# Mutational analysis of a nanobody against a lipocalin-like domain

The target was a lipocalin-like domain-containing protein from Bacteroidota.

Target sequence: MNNKIRITIFVVVLFTFSVYNVNAQTVDKDDLIKKWYLDTYKIGVEKYPPSKKEKNDYILFKKDMTFISMSEGKKESGVWMLNTNGNYIMMTDDKREKVKAYIRTLTPEVLALCFDIKEIREVEICYKSNL

Starting nanobody (VHH), numbered sequentially along the chain: EVQLVESGGGLVRAGGSLRLSCAASLRGEDFVNAIMGWFRQDPGKEREFVAAIIWRASITSYPDSVKGRFTISKDNARNAVYLQMNNLKPEDTAVYYCAVKLGPNPFRREYDYWGQGTQVTVSS

Backbone model:
Amino acid sequence: MNNKIRITIFVVVLFTFSVYNVNAQTVDKDDLIKKWYLDTYKIGVEKYPPSKKEKNDYILFKKDMTFISMSEGKKESGVWMLNTNGNYIMMTDDKREKVKAYIRTLTPEVLALCFDIKEIREVEICYKSNL
Amino acid sequence: EVQLVESGGGLVRAGGSLRLSCAASLRGEDFVNAIMGWFRQDPGKEREFVAAIIWRASITSYPDSVKGRFTISKDNARNAVYLQMNNLKPEDTAVYYCAVKLGPNPFRREYDYWGQGTQVTVSS
Repeated sequence: MNNKIRITIFVVVLFTFSVYNVNAQTVDKDDLIKKWYLDTYKIGVEKYPPSKKEKNDYILFKKDMTFISMSEGKKESGVWMLNTNGNYIMMTDDKREKVKAYIRTLTPEVLALCFDIKEIREVEICYKSNL
Repeated sequence: EVQLVESGGGLVRAGGSLRLSCAASLRGEDFVNAIMGWFRQDPGKEREFVAAIIWRASITSYPDSVKGRFTISKDNARNAVYLQMNNLKPEDTAVYYCAVKLGPNPFRREYDYWGQGTQVTVSS
């Protein structure tokens, strides 16, 4: 029996597991630094438009690690940070309340977030960037 | 706007059940993306989340303190939500409020409309 063949197969399996794990999504904070306009709510496979009151809603992530949100005509601000290990944005508002926003999709044009807020955890909030 | 009317509160012994109702009347509001919720509050304490339902998808959520004992449900025809409360405990004693948030916007975390509340008292 050839022990070298068994060792080679075991090493290949370990190597493929390592490569598979390295293919995890990477997120760079510079990709987030833009204005993101609210586009769609996704719940399961169904998509829903924002209400009329929300049609001008956005999040602006700034290079100085502050953010501005526009929500139904009201602006709010705070600080943000990116946790790359957990793929989430931590946002802290002016009242020092914190919320995690898990990143489901990030492309140059699309940002999809799931907020760690009990009532809406299953809602994927989809934003688009404008040119 | 939206008006909310709760009913079904009362006095019950520990281990008993109650069913709360909340009827919504709509005037010019888009209810399709609404989240309807139940909250409770003891005097001198902060308001506590109890249950919510995303209206269109019928997706429900509960805190651990009531999960398995409380069930939120809806009636589309009546624009109503219900809270079935089973295996009630003295710590469930509170004023229960029905509330509506007109969409799942995370930056508008306050519910937009609130009922007047209904008292639930659970005796030993």

All structures and changes in binding described here came from computation, not from experiment.

## CDR3 positions 105 and 107

The first round changed N to V at position 105 of the binder, and predicted affinity decreased. N105 had formed a hydrogen bond with target D57, whereas valine rested against target E72. Hydrogen bonding gained elsewhere, between binder S61 and the backbone of target K118, did not compensate. A nonpolar side chain probably suited these acidic surroundings poorly, and the starting design remained the baseline.

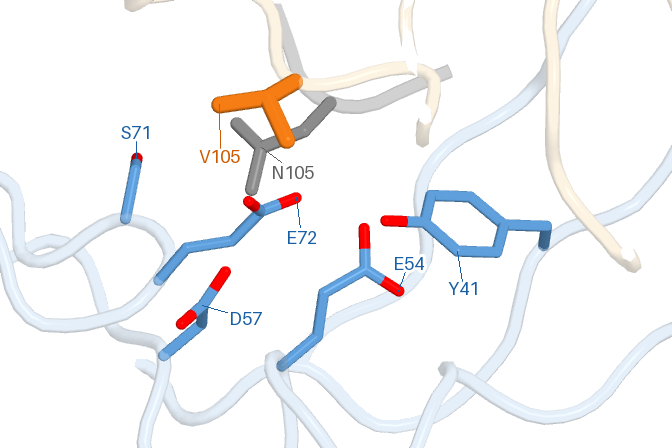
N to V at position 105 near target D57 and E72, with the old side chain in gray, the new one in orange and target residues in blue. Here and below, any dashes link polar atoms that lie close in one sampled model; a bond that most other predictions lack is treated as absent in the text.

Round 2 tested F to Y at position 107, which also lowered predicted affinity. The phenylalanine had sat among target I59, S69, M91 and F115, and tyrosine kept those neighbors while adding F67. The contacts alone did not explain the decrease, although burying a hydroxyl in a largely hydrophobic pocket may have been costly. F107 was retained.

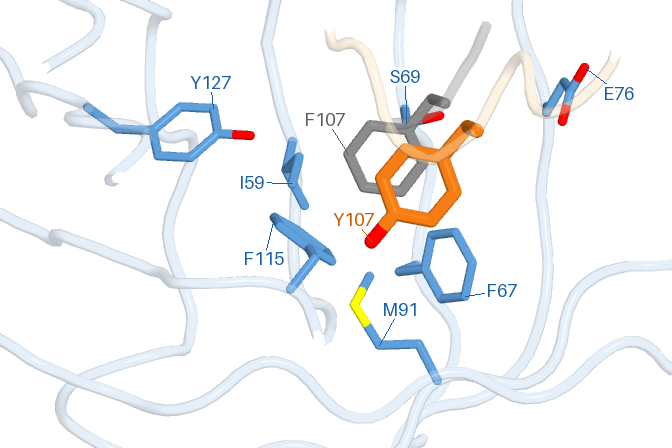
F to Y at position 107 among target I59, F67, S69, M91 and F115.

## CDR2 and the CDR3 contact with target D57

In round 3, I to L at binder position 59 left predicted affinity essentially unchanged. Isoleucine had touched target I43 and E122. Leucine reached only E122, but binder I54 now met I43, perhaps offsetting the loss. The mutation was not adopted.

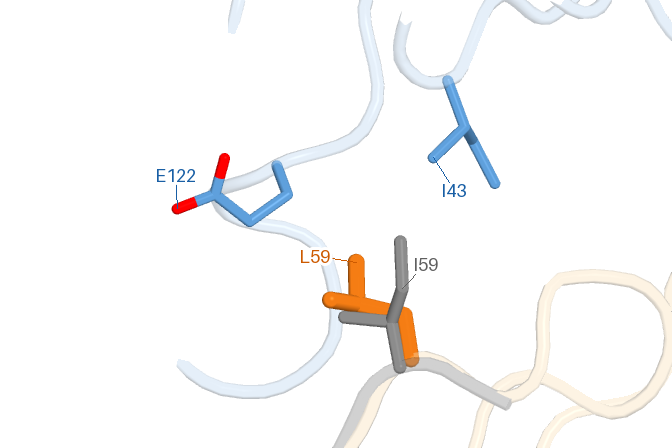
I to L at binder position 59 beside target I43 and E122.

Round 4 introduced R to I at position 56, with no appreciable effect on predicted affinity. Both side chains lay against target Y48, suggesting that this CDR2 contact did not require a positive charge. The baseline kept its arginine.

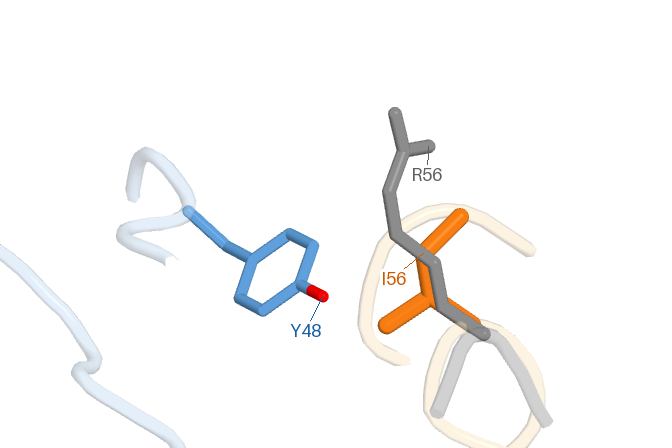
R to I at position 56 next to target Y48.

Round 5 combined R to L at position 56 with N to D at position 105, and predicted affinity held steady. Leucine preserved the contact with target Y48. Aspartate hydrogen-bonded to target S71 instead of D57, while placing its negative charge near target E54 and D57. Gains and costs may have balanced, but the effects of the two mutations could not be separated, and the pair was set aside.

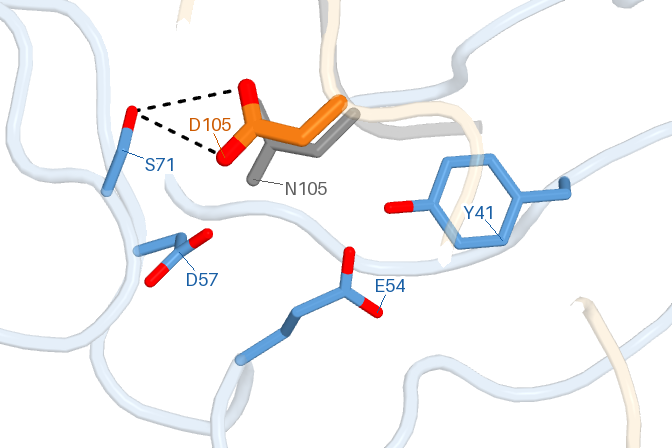
N to D at position 105 with target Y41, E54, D57 and S71.

## CDR3 positions 107 and 109

With F to G at position 107, in round 6, predicted affinity decreased. The aromatic ring's contacts with target I59, S69, M91 and F115 disappeared, and glycine only grazed S71 and E76. Leaving the pocket unfilled was the likely cost, possibly compounded by a more flexible loop. The mutation was discarded.

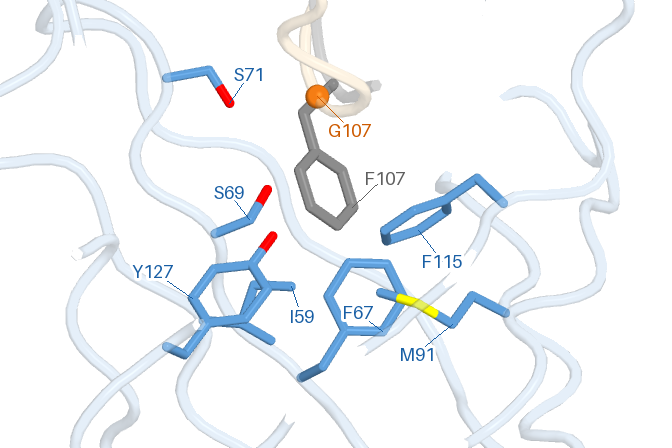
F to G at position 107 with target I59, S69, S71, M91 and F115.

Round 7 changed R to P at position 109, and predicted affinity stayed about the same. Arginine had made a salt bridge with target E97, whereas proline had no persistent partner on the target. The bridge apparently contributed little, as is common when water competes for charged groups. The starting design was still the baseline.

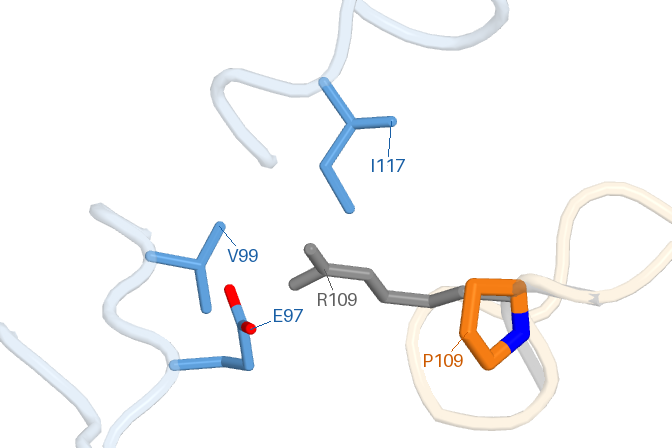
R to P at position 109 near target E97, V99 and I117.

## CDR1 position 35

The mutation in round 8, I to L at position 35, was neutral for predicted affinity. Leucine maintained the isoleucine's contact with target E119 and also reached I120, while binder I54 met target I43. However, binder Y111 lost its hydrogen bond to E119, which may have cancelled any benefit. I35 stayed in place.

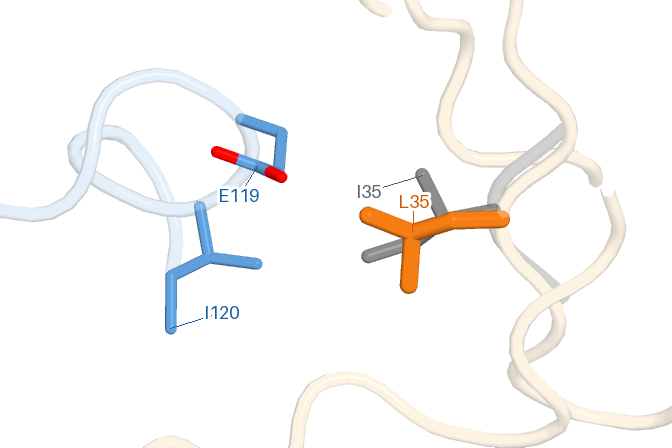
I to L at position 35 beside target E119 and I120.

## CDR3 positions 103 to 105

Round 9 introduced G to T at position 103, and predicted affinity increased. Glycine had made no lasting contact, whereas threonine lay against target E54 and hydrogen-bonded to it. Binder I54 also came into contact with target I43. A small hydroxyl-bearing side chain plausibly suited the nearby carboxylate, and replacing glycine may have steadied the loop. This design became the baseline.

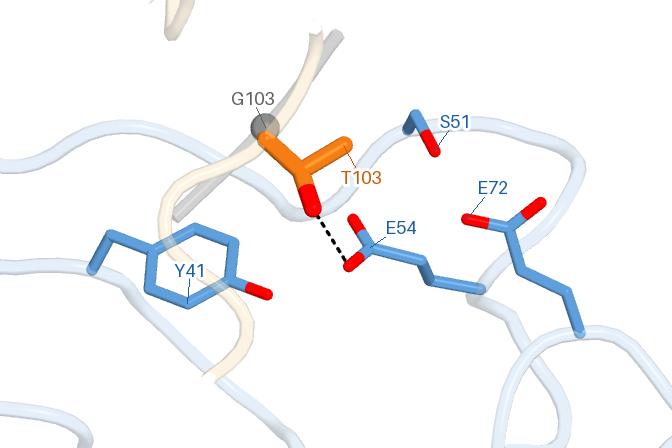
G to T at position 103 with target Y41, S51, E54 and E72.

Round 10 paired P to Y at position 104 with N to K at position 105. Predicted affinity decreased. Tyrosine kept the proline's contacts with target Y41, I120 and V123 and added I43. Lysine exchanged the asparagine's hydrogen bonds to target E54 and D57 for a salt bridge with D57 and a contact with L38. Nearby, binder F107 lost target I59 and gained F67 and V99, hinting that the loop had shifted. The pair was not carried forward.

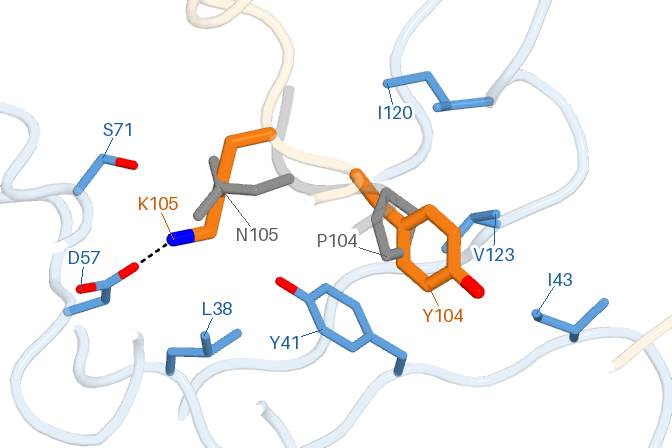
P to Y at position 104 and N to K at position 105 with target L38, Y41, I43, D57, I120 and V123.

Round 11 paired P to Y at position 104 with N to D at position 105. Predicted affinity increased, and both mutations entered the baseline. Tyrosine again added target I43 to the proline's contacts. Aspartate hydrogen-bonded to target S71 in place of E54 and D57, whose like charges remained close. Elsewhere, binder N33 gained target Y41 and binder F107 gained target F67, although some other contacts lapsed.

This design differed from that of round 10 only at position 105, so aspartate was favored over lysine alongside Y104. Charge alone would have suggested the reverse, and a short polar side chain may simply have fitted better. Tyrosine was never introduced alone, so the gain over the baseline belonged to the pair.

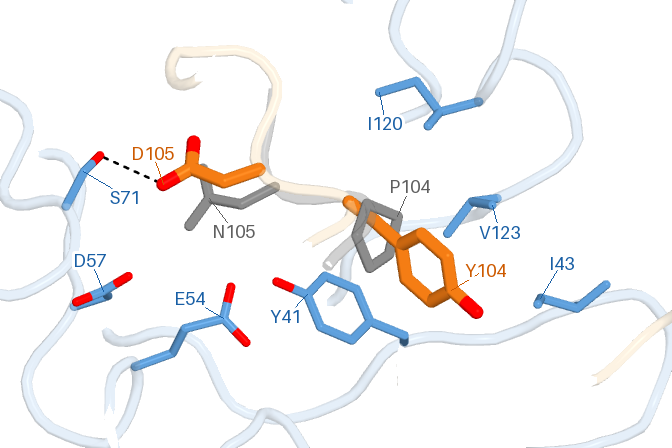
P to Y at position 104 and N to D at position 105 with target Y41, I43, E54, D57, S71, I120 and V123.

In round 12, Y to R at position 104 caused a large decrease in predicted affinity. Arginine stayed against target Y41 and V123 and reached Y48, but gave up I43 and I120. This hydrophobic patch probably accommodated the ring of tyrosine or proline more readily than a flexible, charged chain. New contacts from binder I54 and I59 to target I43 did not make up the difference, and Y104 was kept.

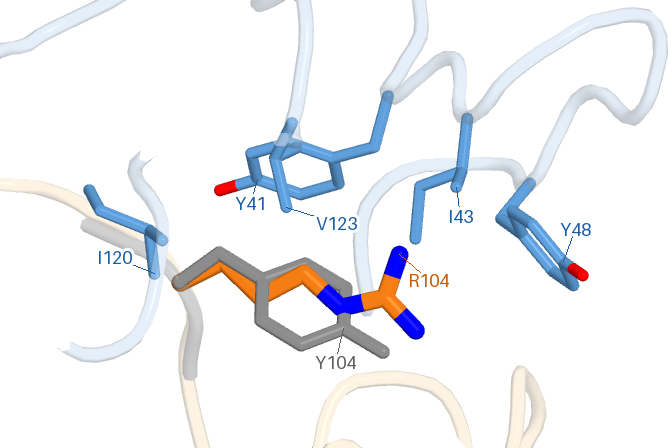
Y to R at position 104 among target Y41, I43, Y48, I120 and V123.

## CDR2 and target Y48

Round 13 returned to R to I at position 56, and predicted affinity increased. Isoleucine, like arginine, leaned on target Y48, and binder V32 in CDR1 now joined it there, possibly forming a small hydrophobic cluster. The same mutation had been neutral in round 4, so its benefit appeared to depend on the intervening CDR3 mutations. I56 was added to the baseline.

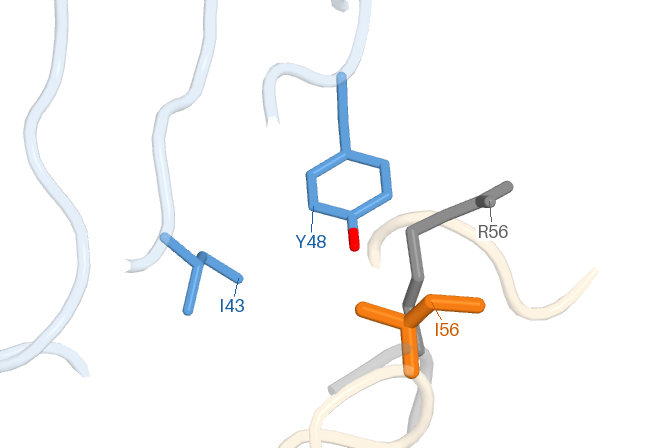
R to I at position 56 with target I43 and Y48.

## CDR3 positions 103, 107 and 109

When round 14 retested F to Y at position 107, predicted affinity decreased. Both rings contacted target F67, S69 and M91, but tyrosine lost target I59 and picked up F115. As in round 2, the pocket seemed to disfavor the added hydroxyl, and phenylalanine was retained.

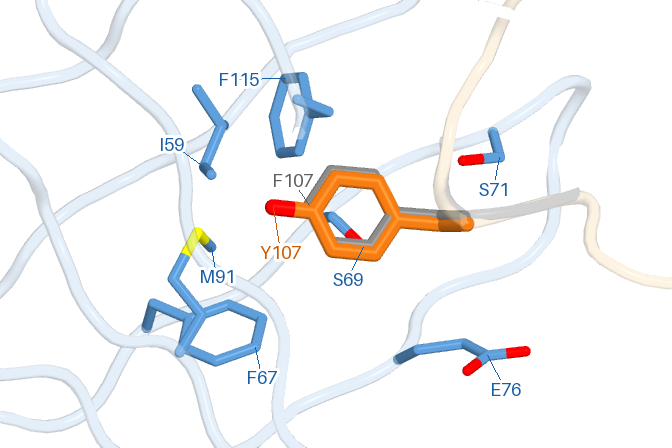
F to Y at position 107 surrounded by target I59, F67, S69, M91 and F115.

Round 15 tried R to T at position 109, which made little difference to predicted affinity. The salt bridge with target E97 gave way to a marginal contact with the same residue. Together with round 7, this suggested that the bridge was dispensable. The baseline did not change.

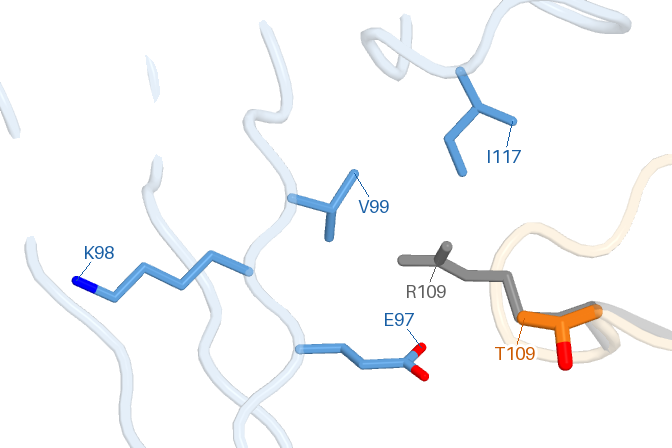
R to T at position 109 near target E97, K98, V99 and I117.

Round 16 combined T to R at position 103 with F to Y at position 107, and predicted affinity decreased sharply. Threonine had by then been hydrogen-bonding to target Y41 and E54. Arginine lost those bonds while still touching E54, formed a salt bridge with target E72 and approached the like charge of target K53. Tyrosine kept the phenylalanine's contacts and added target F115. Elsewhere, binder V32 parted from target Y48, and binder Y104 from target I43. Since Y107 alone had cost less in round 14, the bulky arginine probably added a penalty of its own. Neither mutation was kept.

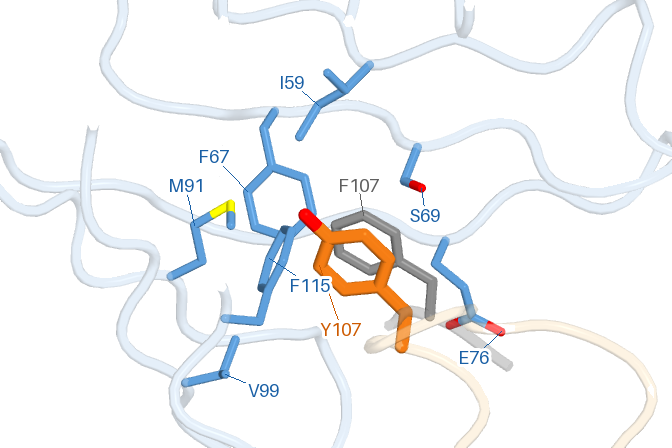
F to Y at position 107 with target I59, F67, S69, M91, V99 and F115.

## The complete interface

The best design overall came from round 13 and carried R to I at position 56, G to T at position 103, P to Y at position 104 and N to D at position 105. Its predicted affinity was far higher than that of the starting nanobody, and its interface was modelled with confidence.

Final sequence: EVQLVESGGGLVRAGGSLRLSCAASLRGEDFVNAIMGWFRQDPGKEREFVAAIIWIASITSYPDSVKGRFTISKDNARNAVYLQMNNLKPEDTAVYYCAVKLTYDPFRREYDYWGQGTQVTVSS

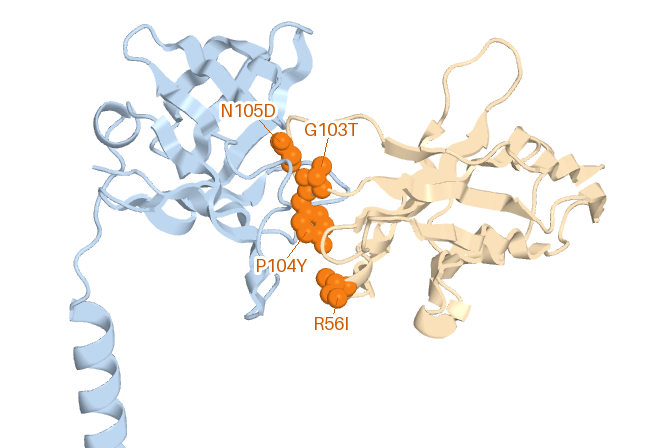
The final complex, with the target in pale blue, the binder in pale orange and side chains that differ from the start as orange spheres.

The predictions favored an interface carried mainly by CDR3, with aromatic rings on hydrophobic surfaces and short polar side chains beside acidic residues. Phenylalanine was preferred at binder position 107, in the pocket formed by target I59, F67, S69 and M91. Binder Y104 covered target Y41, I43, I120 and V123, while P106, which was never varied, lay against target F115 and I125. Binder T103 hydrogen-bonded to target Y41 and E54, and D105, adopted together with Y104, to target S71. With this loop in place, isoleucine was favored at CDR2 position 56, against target Y48.

Binder position 109 tolerated losing its salt bridge, and positions 35 and 59 accepted leucine without benefit. The predictions argued against tyrosine or glycine at 107, arginine at 104 and valine at 105. In the combinations tested, they also disfavored arginine at 103 and lysine at 105 despite the salt bridges these formed, suggesting that the acidic patch was better served by compact hydrogen-bonding side chains than by long, positively charged ones.